The target is a DUF3575 domain-containing protein from a Bacteroidales bacterium.

Target sequence: MKKYIKRLFVGITLCSLMAMGAEGSLKAQDLALSTNMLSYLNLGTMSGNVSWGFSRHLSAEAAFRYNPFVFKGREGVADQMQSKQRTASLGMRFWPWHIHSGWWLHGKAQYQEFNIGGLTEAMTREGDRVGVGLTAGYTYMLSPHFNIEAGLGMWAGREWFTIYECPVCGKITDNGKKTFFLPDDILLGLVYVF

Starting binder: SKALLIILFLKEFEEMMREFMRLDRELDRRDRAFERRERERERERRRRGEDTEEARERARERRREFGFEMFKRAHRVMLPHERKLIILLILILN

Structure prediction before any mutation:
């Protein structure tokens, strides 16, 4: 399973690089780094995104989210709580006005390993997701180098999951595969454009 | 009636798209002119042997400032149209 996901990720990366080369020396803004400030509210989830503008209207986007943290659980719910994830995505943004400014539409392929449990109930869900997403948003330029962006999106695909009674238990109550359609993160990001 | 509102929405959407196309051409022309000037400056720096890191940094800063000015222009032009469409959409959905 993970081998095929890695091959897909490599293939998408190669196609992105080939598209960049085919567009030649098209220039507006080159490189931007960003992070989603709201991701920290998800139990300390760290996020990063690299954006390379290769034409006036298009940019390539690669993003990563990571949460390895475990917290003390709420009394009466579980011994610990967590919203662990490793999420990677690769995609493209379309900017109707100009790259790294204004409205945008983002299409991506996304992979996520997750382990979530102990938040409102003891049940723990872990597994893998792979899918495609669509996000729309707006980027407001604060200065020549700093932007703020906001966005909302959804993604859908296949999920392989295992459900446990509690975060520290090894007792499986369910497992399987399913097709999912879920909201992606709410984006409120700080962007630095080089 | 809602039929009238939908007709007005479509008419305003068409107007917004015409304005966007004008803006896109204007921004593209300005972008190409800016890039030509920057290439000329680069050639001149190389010819004079003045292609220092400080000069390259100034060029990057000019590009960022140009991008910011382009954003301000686009924002000023498109916002009235976007506002009208949002208001009409709200009236239609209610």
């Amino acid at each position: 399973m993970k081998k095929y996901i890695k091959r897909l990720f490599v293939g998408i990366t190669l196609c992105s690089l080939m598209a960049m080369g085919a567009e030649g020396s098209l220039k507006a803004q080159d490189l931007a780094l960003s992070t989603n400030m709201l991701s920290y509210l998800n139990l300390g989830t760290m996020s990063g995104n690299v954006s390379w503008g290769f034409s006036r209207h298009l940019s390539a986007e690669a993003a990563f989210r990571y949460n390895p943290f475990v917290f003390k659980g709420r009394e009466g719910v579980a011994d610990q709580m967590q919203s662990k994830q490793r999420t990677a995505s690769l995609g493209m943004r379309f900017w109707p006005w100009h790259i790294h400014s204004g409205w945008w539409l983002h299409g991506k392929a996304q992979y996520q390993e997750f382990n979530i449990g102990g938040l409102t109930e003891a049940m723990t869900r872990e597994g893998d997701r792979v899918g495609v997403g669509l996000t729309a948003g707006y980027t407001y330029m604060l200065s020549p180098h700093f932007n703020i962006e906001a966005g909302l999106g959804m993604w859908a695909g296949r999920e392989w999951f295992t459900i446990y009674e509690c975060p520290v238990c090894g007792k499986i109550t369910d497992n399987g595969k399913k097709t999912f359609f879920l909201p992606d993160d709410i984006l409120l990001g700080l962007v630095y454009v080089f | 009636s809602k039929a009238l509102l939908i007709i007005l929405f479509l008419k305003e959407f068409e107007e917004m798209m015409r304005e966007f196309m004008r803006l896109d051409r204007e921004l593209d022309r300005r972008d190409r002119a800016f890039e030509r000037r920057e290439r000329e400056r680069e050639r001149e720096r190389r010819r004079r042997g003045e292609d220092t890191e400080e000069a390259r940094e100034r060029a990057r800063e000019r590009r960022r400032e140009f991008g910011f000015e382009m954003f301000k222009r686009a924002h000023r032009v498109m916002l009235p149209h976007e506002r009208k469409l949002i208001i009409l959409l709200i009236l239609i959905l209610n």

Every structure here is a computer model, and every binding outcome is a prediction drawn from those models, not a measurement.

What does D28E/M78A do to the starting binder? It makes binding less likely, by the model. Binder Asp28, on the first helix, only grazes target Arg56, while Met78, on the second, rests against target Trp97. The variant has no reliable placement on the target. Alanine may be too short to cover the tryptophan, though the two mutations cannot be judged separately.

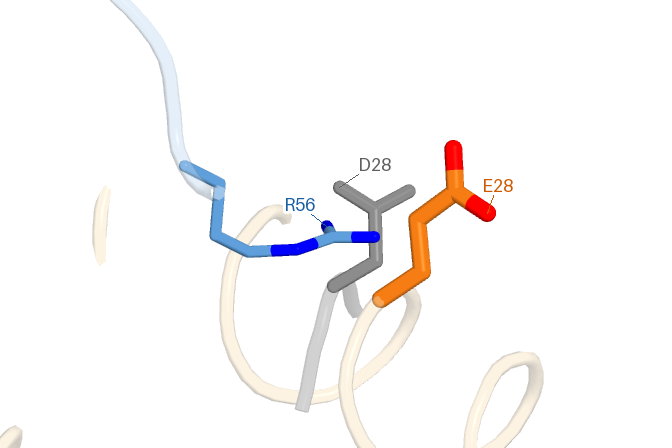
D28E near target Arg56, with the old side chain in gray, the new one in orange and target residues in blue. Each close-up shows one of several predicted models, with close polar atoms joined by dashes; the text counts only contacts that most of the models share.

How does D28S/A74E compare with the start? The model finds it about as likely to bind. Serine brushes target Arg56 just as aspartate did, and Glu74, on the second helix, keeps alanine's contact with target Trp97, although binder Phe71 loses its own. The starting binder remains the working design.

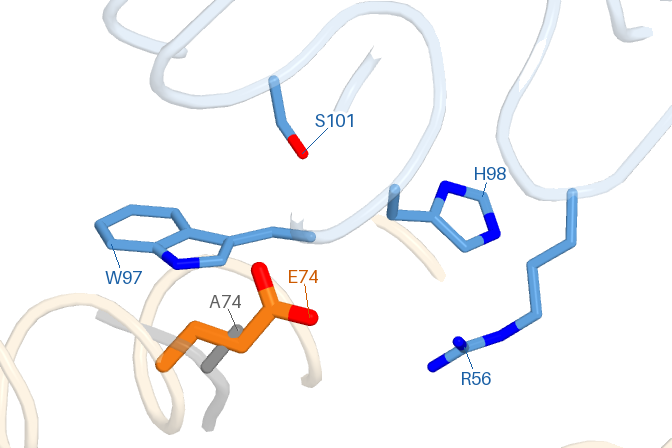
A74E with target Arg56, Trp97, His98 and Ser101.

What about D31Q/F71M? The predicted chance of binding falls. Asp31, on the binder's first helix, has only a glancing contact with target His98, but Phe71 nestles among target Trp97, Ser101, Tyr140 and Met141. The model cannot place the variant with confidence. Methionine is still hydrophobic, so the missing flat ring is a plausible cause.

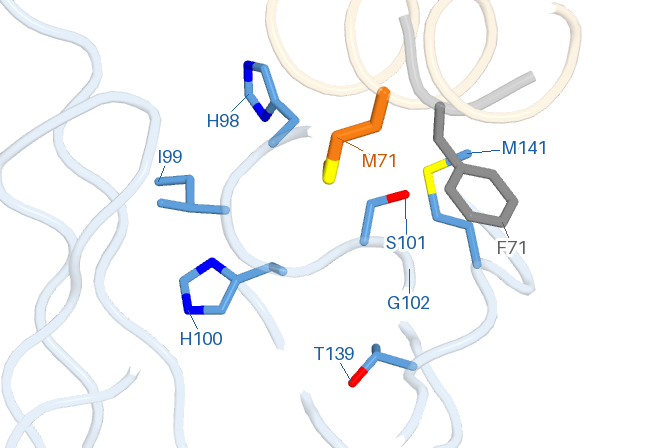
F71M among target residues including His98, Ser101 and Met141.

Can the second helix take F68I/E82S? This design is far less likely to bind, according to the model. Binder Phe68 lies along target Met141, Leu142, Ser143 and Pro144, and Glu82 both leans on and hydrogen-bonds to target Trp103. Each replacement has less reach, so either might explain why no dependable complex emerges.

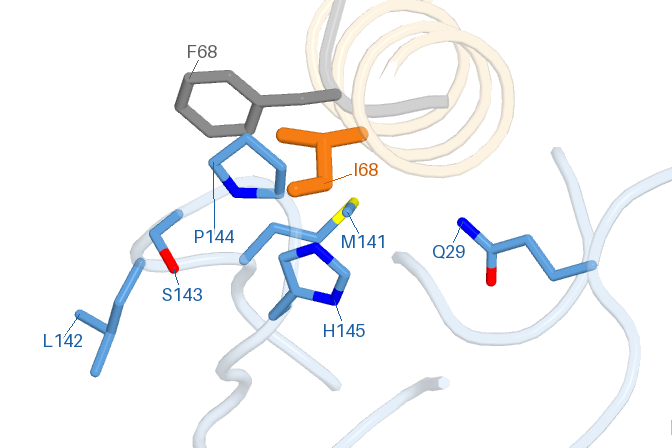
F68I laid onto the earlier design's pose, beside target Met141 through His145.

What happens with R63I/R64E? Binding becomes much less likely in the model, which leaves the binder's position uncertain. On the second helix, Arg63 hardly meets target Lys27 and Ala28. Arg64, however, stretches across target Pro144, His145, Val193 and Phe194 and hydrogen-bonds to the backbone of Phe194. Glutamate is shorter and oppositely charged, probably a poor substitute near target Asp30.

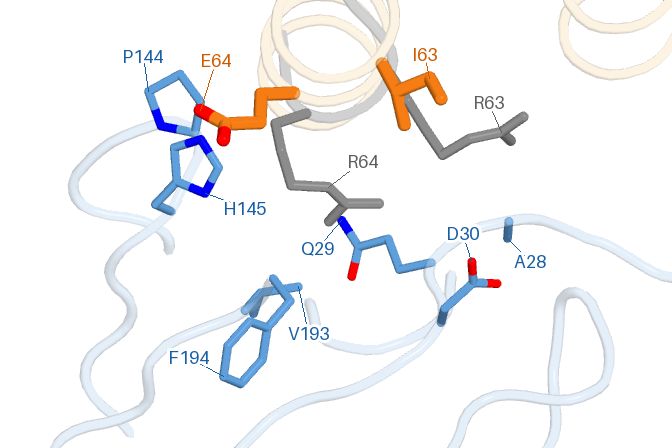
R63I/R64E laid onto the earlier design's pose, near target Asp30, Pro144, His145 and Phe194.

Does R22K/R83K make a difference? Yes, the model rates it more likely to bind. Neither position, one on each helix, holds a steady target contact before or after. Elsewhere, binder Asp31 settles against target Arg56, and binder Arg64 gains a salt bridge to target Asp30. The contacts do not reveal how the lysines bring this about. Both are carried forward into the working design.

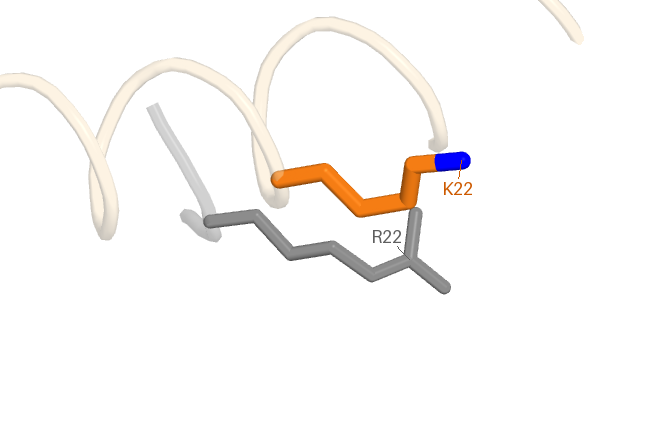
R22K, with no target residue close enough to be drawn.

Where does F20E/D31N take that design? It ends up far less likely to bind, by the model, and has no convincing docked position. Phe20, on the binder's first helix, had covered target Pro96 and Trp97, a nonpolar surface that should suit a charged glutamate poorly. Asparagine at 31 also removes a negative charge beside target Arg56, so both mutations may contribute.

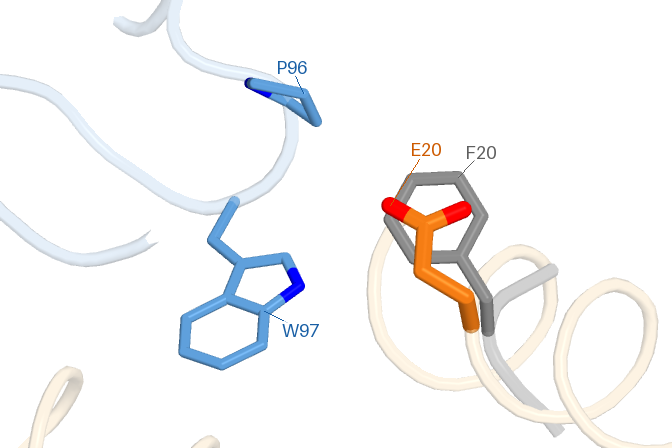
F20E laid onto the earlier design's pose, next to target Pro96 and Trp97.

And R63A/F71V? The modelled likelihood of binding drops sharply, and the arrangement of the complex is unresolved. Binder Arg63 only skims target Asp30, which makes Phe71 the stronger suspect. A small, branched valine probably cannot span the space between target Trp97 and Met141.

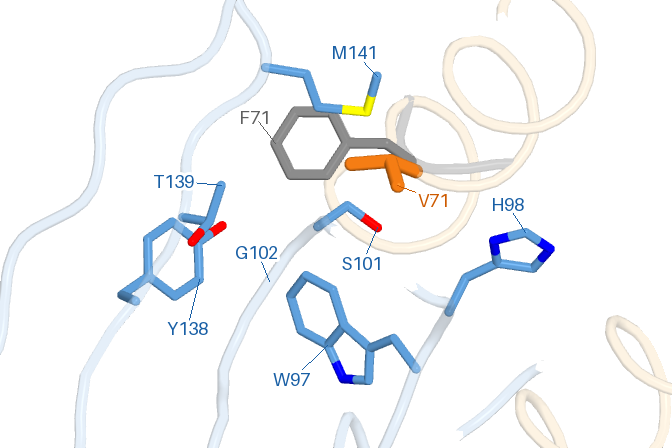
F71V laid onto the earlier design's pose, among target residues including Trp97, Ser101 and Met141.

How does D31Y/R76E fare? By the model, it is far more likely to bind. Binder Asp31 lay against target Arg56, and tyrosine keeps that contact while reaching target His98 too. Aromatic rings make good partners for both side chains. Binder Asp28 gains a salt bridge to target Arg56, binder Phe66 meets target His98, and binder Arg64 moves its hydrogen bond from the backbone of target Pro144 to that of Phe194.

Position 76, on the second helix, has no lasting target contact in either form. Tyrosine therefore offers the more direct explanation, but it is not tested alone. Both mutations join the working design.

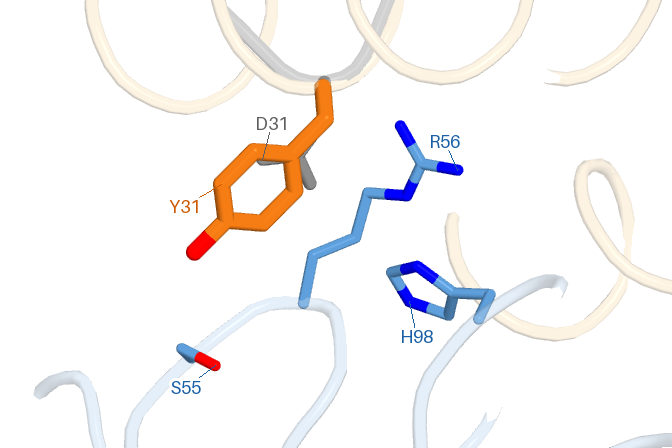
D31Y with target Ser55, Arg56 and His98.

What comes of F20Q/F71V? The model judges binding much less likely and finds no trustworthy fit. Binder Phe20 and Phe71 both touch target Trp97, so this design takes two rings away from the same tryptophan. Polar glutamine and short valine presumably cover it poorly.

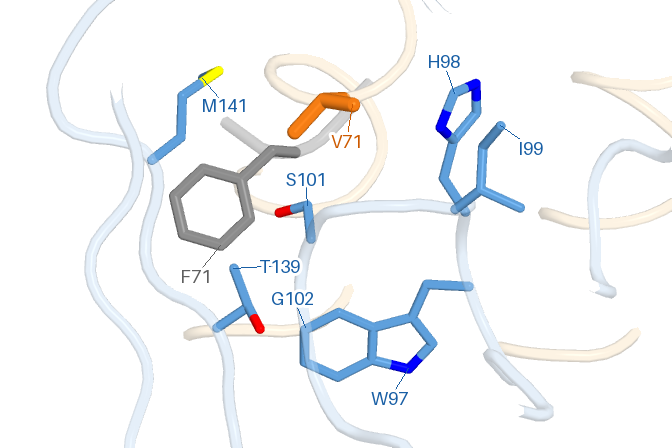
F71V near target Trp97, His98, Ser101 and Met141.

How does Y31E/K83R measure up? It is less likely to bind than the working design, the model says. Binder Glu31 stays against target Arg56 and forms a salt bridge with it, but gives up tyrosine's contact with target His98. Binder Arg64 also loses its hydrogen bond to target Phe194. Position 83 still has no steady partner, although its return to arginine could matter. The result suggests that a ring touching two residues is worth more here than a charge pair with one.

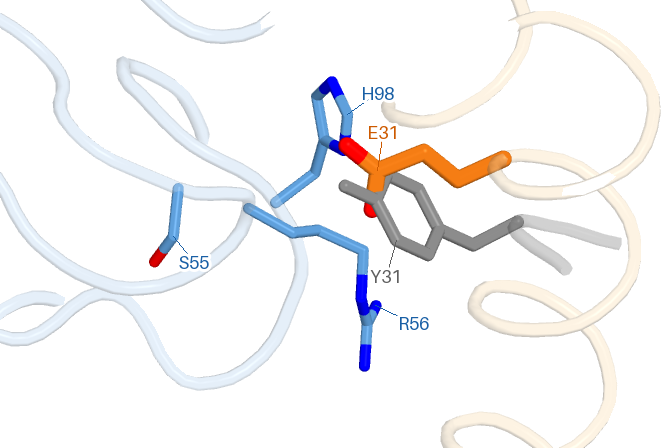
Y31E with target Ser55, Arg56 and His98.

What is the effect of L27K/F71L? Binding is predicted to be far less likely, with no clear binding geometry. Leu27, on the binder's first helix, is another nonpolar neighbor of target Trp97, and lysine introduces a charge there. Leucine at 71 stays hydrophobic but lacks the broad face that phenylalanine offers target Trp97 and Tyr140. Either change could be responsible.

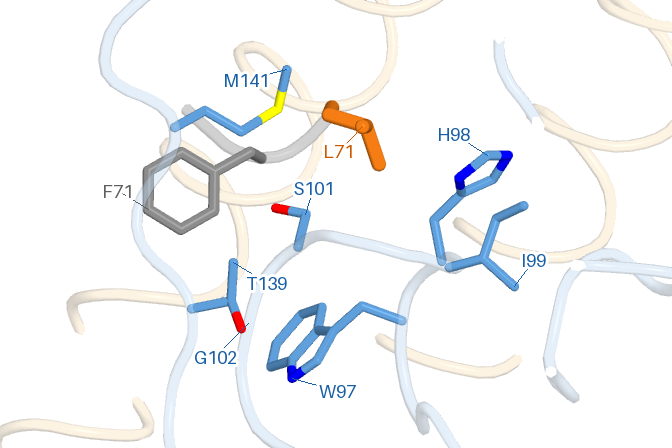
F71L near target Trp97, Ser101 and Met141.

Can methionines stand in, as in F20M/F71M? Not by the model, which makes this design much less likely to bind and cannot position it securely. The original rings meet target Pro96 and Trp97 from position 20, and target Trp97, Ser101, Tyr140 and Met141 from position 71. Both replacements are nonpolar but flexible, hinting that at least one site needs a rigid, flat shape.

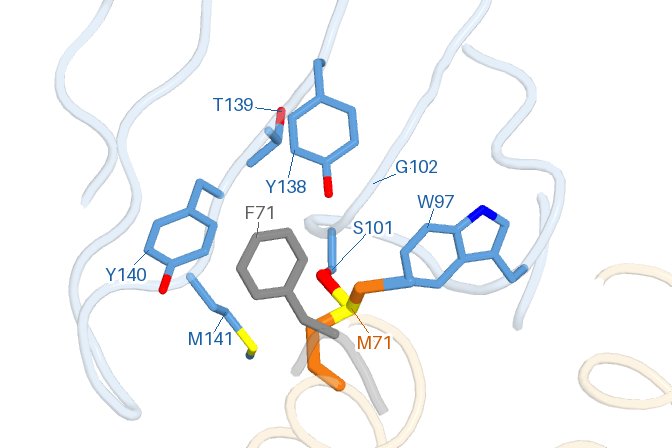
F71M among target residues including Trp97, Tyr140 and Met141.

What does D28E/R46Q change? The predicted chance of binding stays about level. Binder Glu28 preserves aspartate's salt bridge to target Arg56, while position 46, on the first helix, has no regular target contact either way. Either acid seems to serve at 28, which points toward M78A as the trouble in the earlier D28E/M78A design, although the background differs. The working design is unchanged.

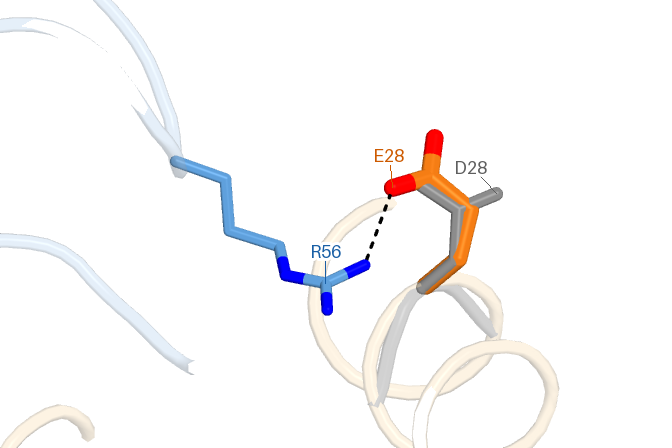
D28E beside target Arg56.

How about R64Y/E65K? The model considers it far less likely to bind. Binder Tyr64 retains arginine's contacts with target His145 and Phe194, including the backbone hydrogen bond, and adds target Ala28 and Gln29. But it loses the salt bridge to target Asp30 and the contacts with target Pro144 and Val193. Binder Lys65 also lets go of Pro144, which glutamate touched. New contacts from binder Arg63 to target Ala28 and binder Phe71 to target Gly102 apparently do not compensate.

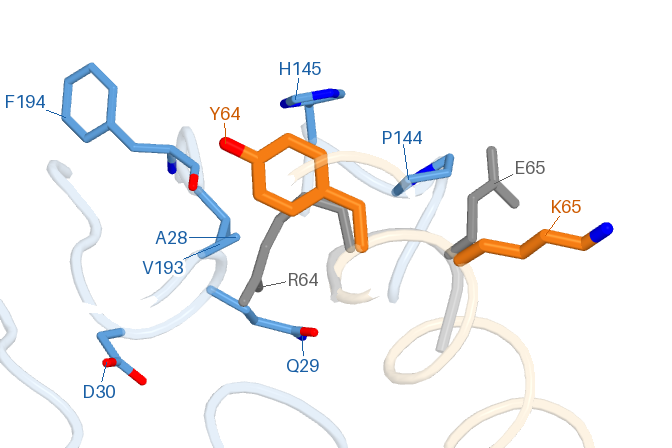
R64Y/E65K near target Ala28, Asp30, Pro144, His145 and Phe194.

Where does F66Y/F71Q land? It is much less likely to bind in the model, and its placement is doubtful. Binder Phe66 sits against target His98, and tyrosine keeps that ring while adding a hydroxyl. Glutamine at 71 is the more drastic change, putting a polar amide where a ring met target Trp97, Tyr140 and Met141, so it is the likelier cause.

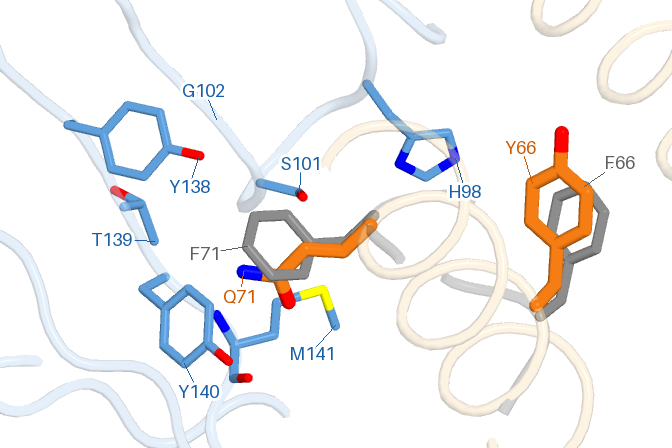
F66Y/F71Q with target residues including His98, Ser101, Tyr140 and Met141.

The best design overall is R22K/D31Y/R76E/R83K. By the model, it is far more likely to bind than the starting binder, and its interface is predicted with confidence.

Final binder: SKALLIILFLKEFEEMMREFMKLDRELDRRYRAFERRERERERERRRRGEDTEEARERARERRREFGFEMFKRAHEVMLPHEKKLIILLILILN

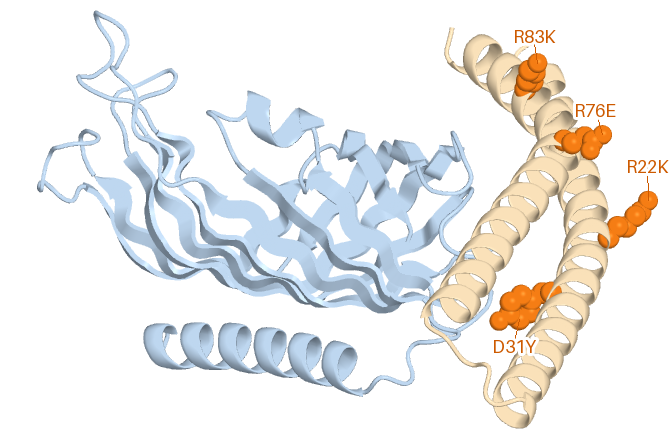
The whole final complex, with the target in pale blue, the binder in pale orange and the side chains that differ from the start as orange spheres.

The predictions favor a binder that surrounds target Trp97 with nonpolar side chains, here Phe20, Leu27, Phe71, Ala74 and Met78, and lays Phe68 along target Met141 through Pro144. The case is strongest for keeping aromatic rings at 71 and 20. Every design replacing either one is predicted to fare worse, though each carries a second mutation.

Around that core, the models favor tyrosine at binder position 31, touching target Arg56 and His98, with binder Asp24 and an acid at 28 pairing with that arginine. Binder Arg64 supplies both the charge for target Asp30 and the length to cross target Pro144, His145, Val193 and Phe194. Binder Glu65 touches target Pro144, and binder Glu82 hydrogen-bonds to target Trp103. The changes to avoid, on these predictions, are shrinking the core residues, swapping their rings for flexible or polar side chains, and removing the positive charge at 64.